# A minibinder against the CI repressor of Paracoccaceae

Target, the CI repressor from Paracoccaceae (possibly a single domain): MSYVAKIIAVFGGVRPMARTIGQPVSTVQSWKDRESIPDECKVEVLLCANRLGLGIVREDFFPTLPEDQQGAA

Starting design, an 85-residue minibinder: MSEAERFEELLRKQQGRPSSAIIRIVLEKLKEKGKLSDEEILEVLRQSFRKYLERKGIEYDEEIYDDFLEYQVAIYQRALEELQQ

Structure prediction before any mutation:
């Protein structure tokens, strides 16, 4: 399951997610089909999820990071 | 393949999906300065993402937004390093 599909499932599906974040259904469906969310849209999704208290975190949008990248934080 | 296309592909390997505007601005600054610091990349991303969120009428949460951008900066630095090899 792609990271996009996991995020969509947290929102309750393509249609609920689209309604919640204010994007067209076709746009969210495209993200699912492409398994890719535009970078600016990732920020929008994360901010929306946090306002709703959903369990989505920054790490959900990125691959497992090398220890040196994560260690720099 | 163009430098911009290669940079985009290098970012895509890290689940990045940048706008063409960000690609253009980052590569222009790279050509001008030869190397970009973390803060220079962060400023480009802040400007672009802030404009996007403002256009959408979305108020950003500075704590979450800056935390997210730290990951983005790291991905950009890796891609730029590989691009310049």
């Amino acid at each position: 399951m792609s990271y996009v599909a996991k995020i969509i499932a947290v929102f309750g599906g393509v249609r609920p997610m689209a309604r919640t974040i204010g994007q067209p259904v076709s746009t969210v469906q495209s993200w699912k089909d492409r398994e890719s969310i535009p970078d600016e849209c990732k920020v929008e999704v994360l901010l929306c999820a946090n306002r709703l208290g959903l369990g989505i975190v920054r790490e959900d949008f990125f691959p497992t990071l090398p220890e040196d990248q994560q260690g720099a934080a | 393949m163009s430098e911009a296309e290669r940079f985009e592909e290098l970012l895509r390997k890290q689940q990045g999906r940048p706008s063409s505007a960000i690609i253009r601005i980052v590569l222009e600054k790279l050509k001008e300065k030869g190397k970009l610091s973390d803060e220079e990349i962060l400023e480009v991303l802040r400007q672009s993402f802030r404009k996007y969120l403002e256009r959408k009428g979305i108020e950003y949460d500075e704590e979450i937004y800056d935390d997210f951008l730290e990951y983005q900066v790291a991905i950009y630095q890796r891609a730029l390093e590989e691009l310049q090899q």

## The site

The target offered a largely helical face, with acidic Asp39, Glu40 and Glu44 beside hydrophobic Val43, Leu46 and Leu47, and with Arg58 and Phe62 on one flank. The binder's helix 3 lay across the acidic patch, its helix 4 covered the hydrophobic residues, and its loop carrying Gln15 and Arg17 ran past target Asp39 and Lys42.

All structures and binding effects described here came from computation, not experiment. Every mutation was made in the binder, on the running best of the time.

## The binder's loops and the end of helix 3

The first mutant was Q15M+Y60L. Binder Gln15 had rested against target Tyr3, Phe62 and Pro63, with hydrogen bonds from its backbone to Lys42 and to the backbone of Phe61; binder Tyr60 had only grazed target Leu47. Through these mutations, predicted affinity fell sharply. No reliable pose emerged, so neither a contact nor a single mutation could be blamed.

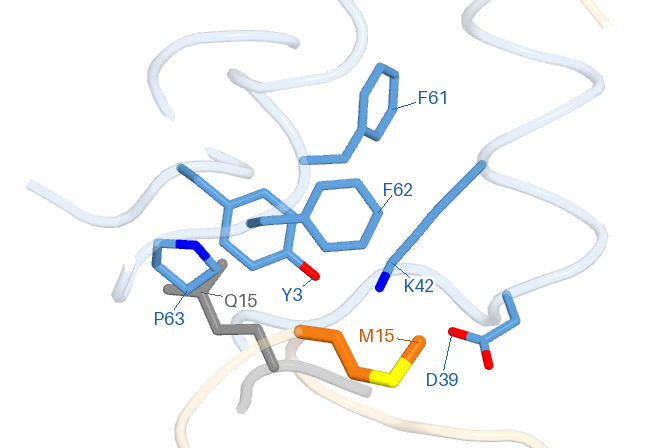
Q15M near target Tyr3, Lys42, Phe61, Phe62 and Pro63, with the old side chain gray, the new one orange and target residues blue. The close-ups each come from a single predicted structure, whose polar contacts are dashed; the text counts only contacts that most of the models share.

In K56R+Q72F, the outgoing lysine had scarcely reached target Gly22, Gln23 and Glu44, while the glutamine had hydrogen-bonded to target Asp39 and touched Phe62. The pair appeared to improve modelled binding greatly, and became the running best. Arg56 formed a salt bridge with target Glu44, lay against Gln23 and hydrogen-bonded to the backbone of Ile21 and Gly22. Phe72 spread over target Asp39, Lys42, Val43 and Phe62. Either could have contributed, although arginine's broad guanidinium group plausibly suited a spot offering both a carboxylate and backbone carbonyls.

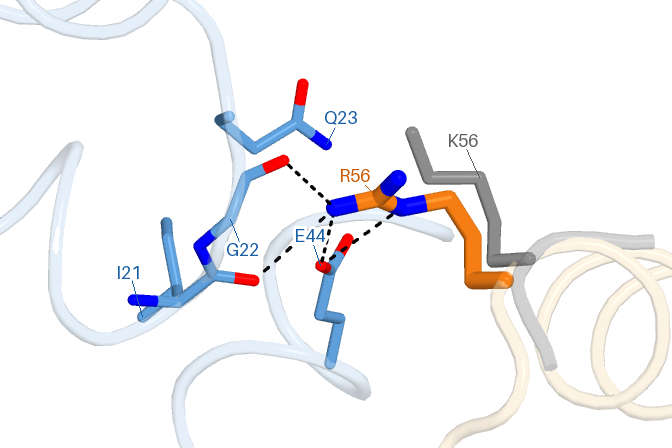
K56R beside target Ile21, Gly22, Gln23 and Glu44.

R56K+E59R withdrew that arginine from its contacts and replaced binder Glu59, which had paired with target Arg51. Upon these mutations, the complex was predicted to form less readily. Lys56 kept the salt bridge to target Glu44 but not the backbone bonds, and Arg59 found no lasting partner. Either loss could explain the decline.

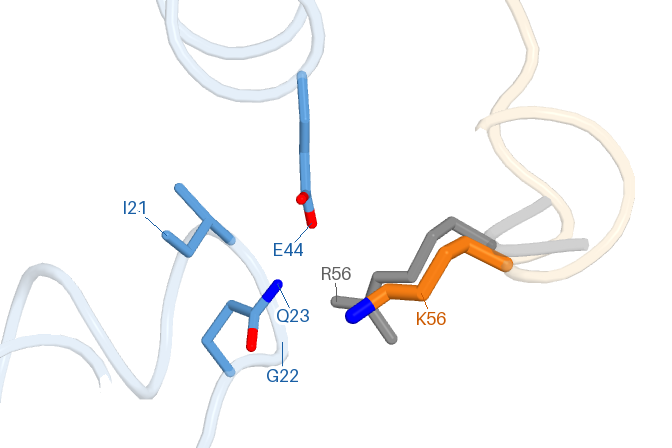
R56K beside target Ile21, Gly22, Gln23 and Glu44.

G16A+I22L altered two marginal residues: Gly16 had skimmed target Asp39, Lys42 and Phe62, and Ile22 had skimmed target Glu40. Computed affinity turned out about unchanged, and the mutant was not kept. Ala16 remained as peripheral as glycine and Leu22 made no steady contact, suggesting that little depended on either change.

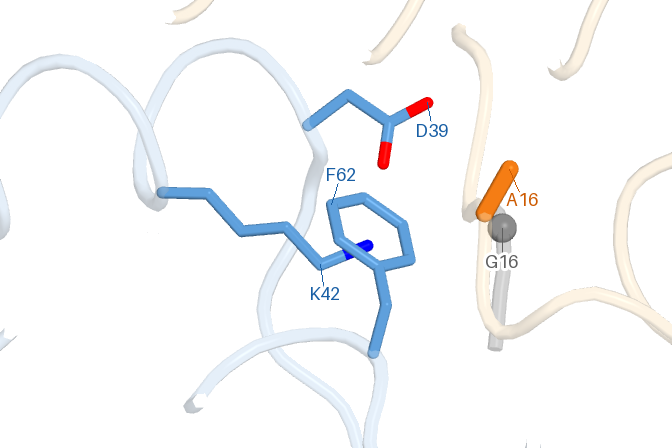
G16A near target Asp39, Lys42 and Phe62.

## Helix 4 and its neighbors across the target face

Y71K+F72Q removed adjacent aromatic rings. Tyr71 had covered target Arg58, Glu59, Phe62 and Leu65, hydrogen-bonding to Glu59, and Phe72 had spanned target Asp39, Lys42, Val43 and Phe62. There was reason to expect weaker binding. Lys71 touched only target Arg58 and Phe62, while Gln72 regained its bond to Asp39 and still met Phe62. Later mutants managed without either ring, so a positive charge beside target Arg58 was one possible cause.

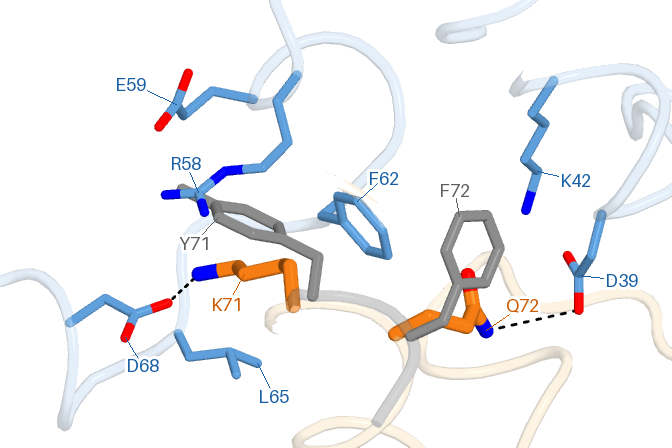
Y71K and F72Q among target Asp39, Lys42, Arg58, Glu59, Phe62 and Leu65.

Q15T+Y52H changed Gln15, then against target Tyr3 and Phe62, and Tyr52, which had hydrogen-bonded to target Gln23 and Glu44 while lying over Glu40 and Cys41. The modelled interface was likely far worse than that of the running best. Thr15 bonded to target Asp39 but left Tyr3, and binder Arg17 lost a backbone bond to Asp39. His52 kept target Glu40 and Glu44 but not Gln23 or Cys41. Both replacements were probably too short to fill the old roles.

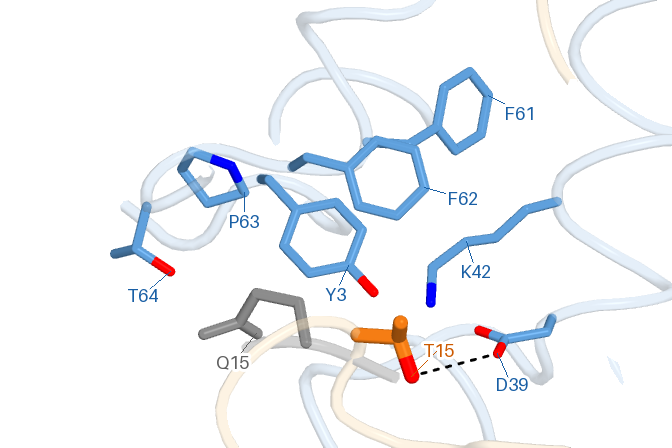
Q15T near target Tyr3, Asp39, Lys42, Phe62 and Pro63.

L53D+E59A+F68Y+Y71F followed. Leu53 had touched target Val43, Glu44 and Leu47; Phe68 had nestled among target Lys42, Val43, Leu46, Arg58, Phe61 and Phe62. Binder Glu59 had paired with target Arg51, and Tyr71 had bonded to target Glu59. With these mutations, predicted affinity dropped steeply, and no pose could be trusted. An aspartate near target Glu44 and a hydroxyl in a largely nonpolar pocket were plausible liabilities, but neither was isolated.

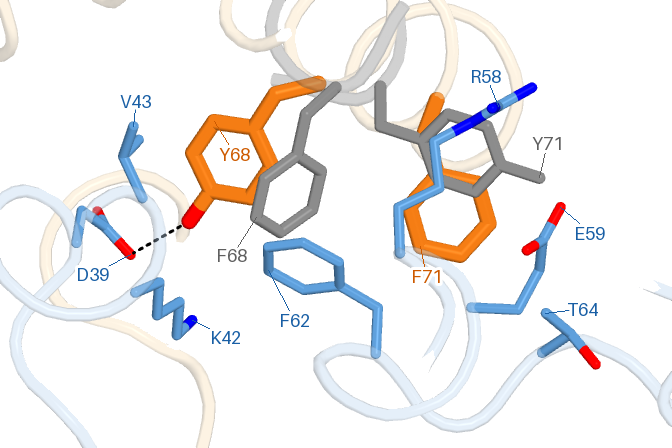
F68Y and Y71F among target Lys42, Val43, Arg58, Glu59 and Phe62.

Y65V+F72N replaced Tyr65, which had leaned on target Val43, and Phe72, with its contacts to target Asp39, Lys42, Val43 and Phe62. The pair appeared to improve predicted binding and became the running best. Val65 met both target Val43 and Leu47, whereas Asn72 hardly touched Asp39 and Phe62. A compact aliphatic group may have fitted the hydrophobic patch better, though the contacts did not explain why losing Phe72 was tolerated.

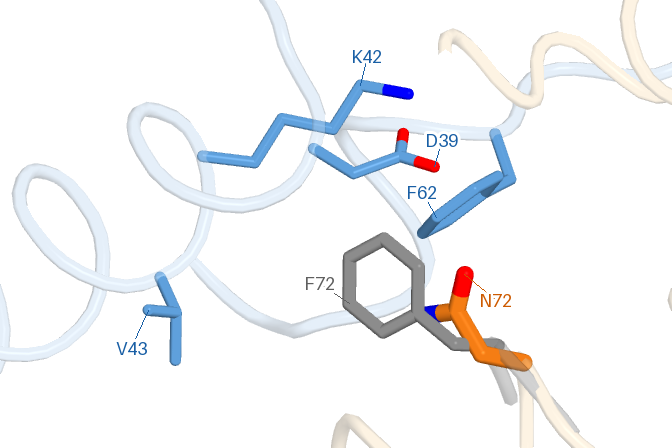
F72N near target Asp39, Lys42, Val43 and Phe62.

In S19N+D67E, the serine had been in faint contact with target Glu40, and the aspartate had held target Arg58 by a salt bridge and a backbone hydrogen bond. Upon the substitutions, the modelled complex formed less readily. Asn19 gained a hydrogen bond to target Glu40, but Glu67 kept only the backbone bond. The longer acid may have been poorly placed, since the salt bridge itself later proved dispensable.

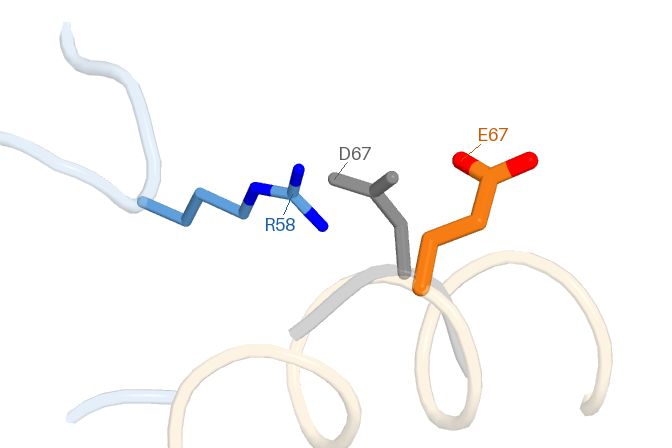
D67E beside target Arg58.

## Around the acidic patch

Q15M+S19K changed Gln15, now against target Phe62 and Pro63 with its backbone bonded to Lys42, and Ser19, at the fringe of target Glu40. Computed affinity turned out much lower. Lys19 made a salt bridge to target Glu40, but Met15 lost Lys42 and Pro63, and binder Arg17 lost its packing on target Ile37 and Pro38 and a backbone bond to Asp39. Disturbing the loop seemingly cost more than the new ion pair returned.

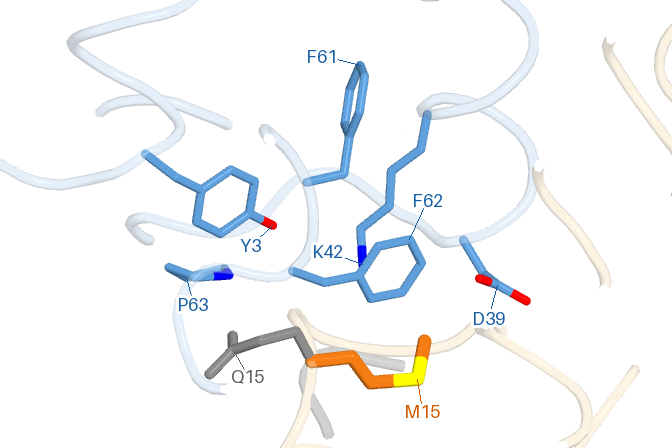
Q15M near target Asp39, Lys42, Phe62 and Pro63.

Q15H+Y52K+R56K+R78A replaced the same glutamine, the Tyr52 that linked target Gln23 and Glu44, the Arg56 that held target Gly22, Gln23 and Glu44, and Arg78, which had no regular partner. There was reason to expect much weaker binding. His15 kept the glutamine's contacts and added target Tyr3 and Thr64, while Ala78 stayed clear. Lys52 touched only target Glu40 and Lys56 only Glu44, and binder Asp67 lost its salt bridge. Thinner contact along helix 3 was a likely contributor.

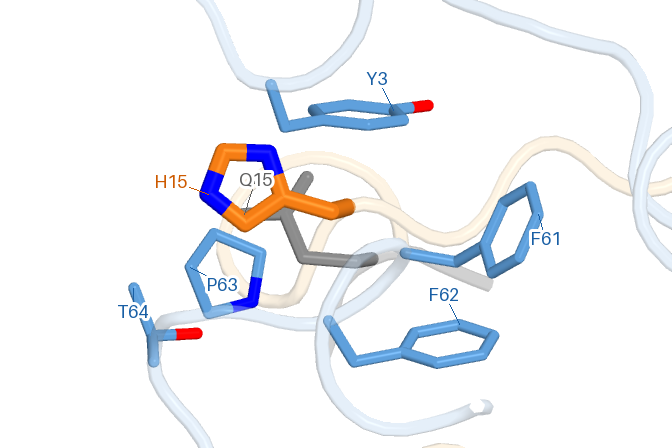
Q15H near target Tyr3, Phe61, Phe62, Pro63 and Thr64.

Y52K+R56E+D67E+I75V again altered the two residues bonded to target Glu44, along with Asp67, paired with target Arg58, and Ile75, resting on target Phe62. The predicted interface was likely far poorer than that of the running best. Lys52 formed a salt bridge with target Glu44, but Glu56 brought a like charge close to it. Glu67 lost the ion pair, and Val75 still touched target Phe62. Repulsion and the lost bonds to target Gly22 and Gln23 probably both counted.

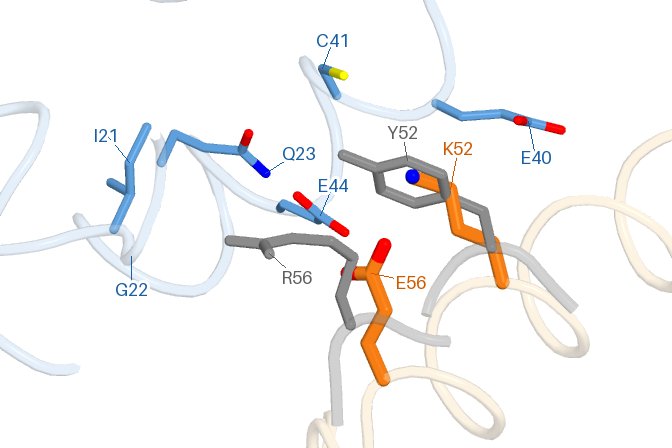
Y52K and R56E among target Gly22, Gln23, Glu40, Cys41 and Glu44.

## The Arg58 flank and the middle of helix 3

G16A+D67P+Y71L+L83F involved the peripheral Gly16, the Asp67 paired with target Arg58, the Tyr71 lying on target Arg58 and Phe62, and Leu83, which made no steady contact. Through these mutations predicted affinity rose, giving a new running best. Pro67 kept the backbone bond to target Arg58 without the salt bridge, Leu71 preserved the tyrosine's packing, and Ala16 and Phe83 added nothing evident. The contacts did not explain the gain; proline may have steadied the early part of helix 4.

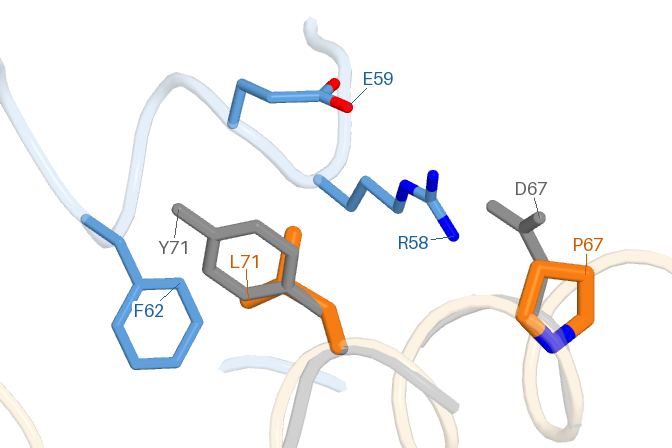
Y71L and D67P near target Arg58, Glu59 and Phe62.

In Y52I+L53W+I58R+N72V, Tyr52 had bonded to target Gln23 and Glu44, Leu53 had covered target Val43 and Leu47, Ile58 had touched target Glu44, and Asn72 had brushed target Asp39 and Phe62. The combination appeared to impair modelled binding severely. Binder Arg58 gained a salt bridge to target Glu44 and Val72 settled on Phe62, but Ile52 and Trp53 touched only Glu40. The missing hydroxyl and the uncovered hydrophobic patch probably outweighed those additions.

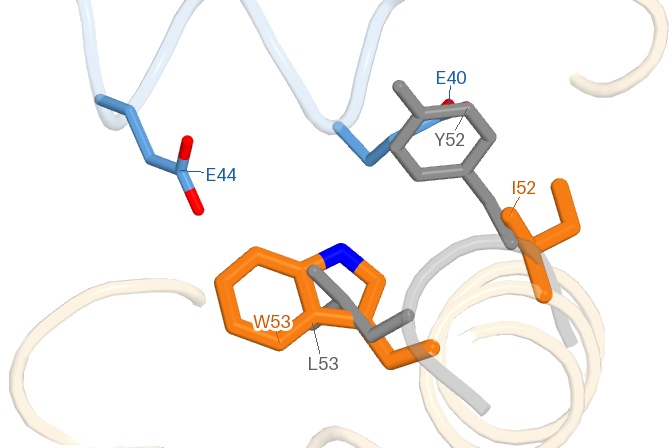
Y52I and L53W near target Glu40 and Glu44, with the old binder laid onto the new pose.

P18D+I22L+P67V+L71G changed Pro18 and Ile22, loosely adjacent to target Asp39 and Glu40 respectively, plus Pro67, bonded to target Arg58, and Leu71, against target Arg58 and Phe62. Upon these mutations, the complex was predicted to form far less readily. The pose shifted. Asp18 bonded to target Tyr3, Ser36 and Lys42 but approached the like-charged Asp39, which Leu22 also touched. Val67 merely leaned on target Arg58, Gly71 made little contact, and binder Gln15 lost its partners. The new bonds apparently could not replace the original anchoring.

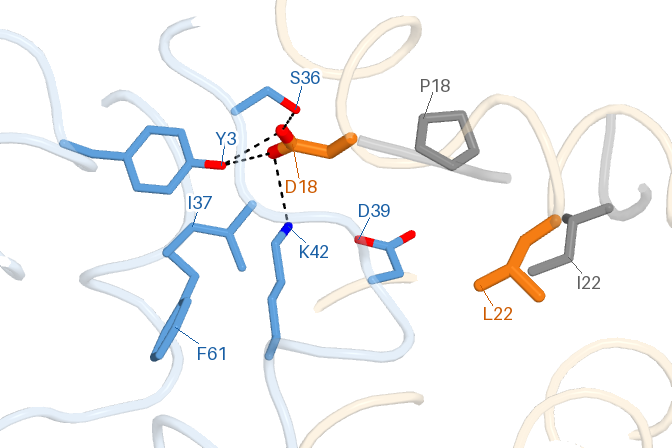
P18D and I22L near target Tyr3, Ser36, Asp39 and Lys42, with the old binder laid onto the new pose.

## Along Asp39, Val43 and Glu44

F49N+I75E replaced Phe49, which had covered target Asp39, Glu40 and Val43, and Ile75, which had touched target Phe62. Computed affinity turned out essentially unchanged, and the running best stood. Asn49 made only glancing contact, while Glu75 lay on target Phe62 and Leu65, near the like-charged Asp39. The contacts did not readily explain this tolerance.

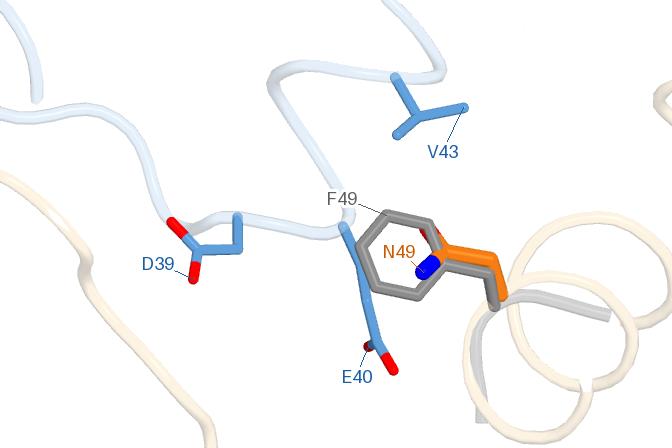
F49N near target Asp39, Glu40 and Val43.

A16L+R56F exchanged Ala16, at the edge of target Asp39, Lys42 and Phe62, and Arg56, engaged with target Gly22, Gln23 and Glu44. There was reason to expect weaker binding. Leu16 reached target Asp39 and Phe62, but binder Gln15 lost Phe62, and Phe56 held nothing steadily. A nonpolar ring presumably could not satisfy the arginine's polar partners.

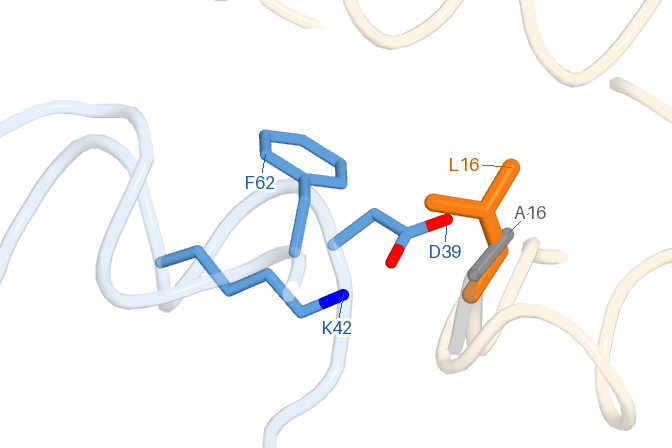
A16L near target Asp39, Lys42 and Phe62.

A16G+R56K+V65Y+P67D restored starting residues in place of the peripheral Ala16, Arg56 at target Gly22, Gln23 and Glu44, Val65 on target Val43 and Leu47, and Pro67 at target Arg58. The modelled interface was likely much worse than that of the running best. Lys56 hardly reached its neighbors, Tyr65 left target Leu47, Asp67 made only the backbone bond, and Gly16 stayed marginal. This supported the earlier substitutions as a group without separating them.

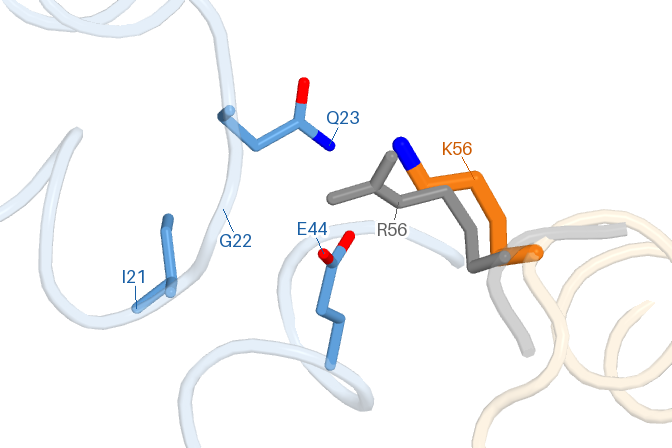
R56K beside target Ile21, Gly22, Gln23 and Glu44.

## The whole interface

The best design overall carried G16A+K56R+Y65V+D67P+Y71L+Q72N+L83F. It was predicted to bind far better than the start, with a confidently modelled interface.

Final sequence: MSEAERFEELLRKQQARPSSAIIRIVLEKLKEKGKLSDEEILEVLRQSFRKYLERRGIEYDEEIVDPFLELNVAIYQRALEEFQQ

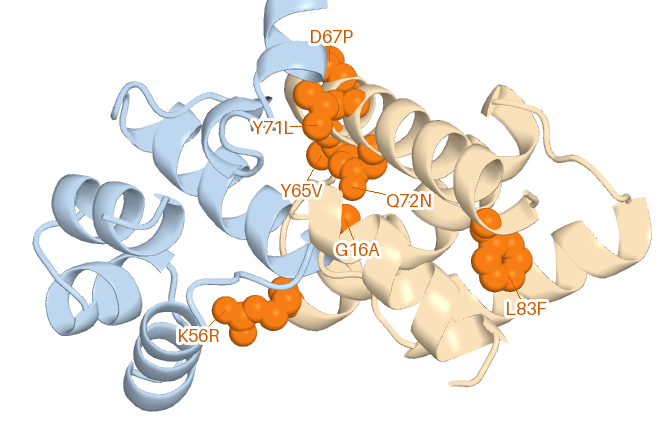
The final complex, with the target pale blue, the binder pale orange and side chains that differ from the start as orange spheres.

Although no mutation was tested alone, the predictions favored a consistent arrangement. At target Gly22, Gln23 and Glu44, they favored binder Tyr52 and Arg56, long side chains able to hydrogen-bond to several partners; every mutant replacing either fared worse. Over target Val43, Leu46, Leu47 and Phe62, the favored design placed nonpolar Leu53, Ile64, Val65 and Phe68, with Pro67 and Leu71 beside target Arg58. In the binder's loop, the predictions favored keeping Gln15 and preserving the backbone bonds from Arg17 to target Asp39. Binder positions 49, 72 and 75 seemed more permissive.

The predictions argued against acids at binder positions 53 and 56 near target Glu44, lysine or glycine at position 71, and new salt bridges gained at the expense of existing packing and backbone hydrogen bonds.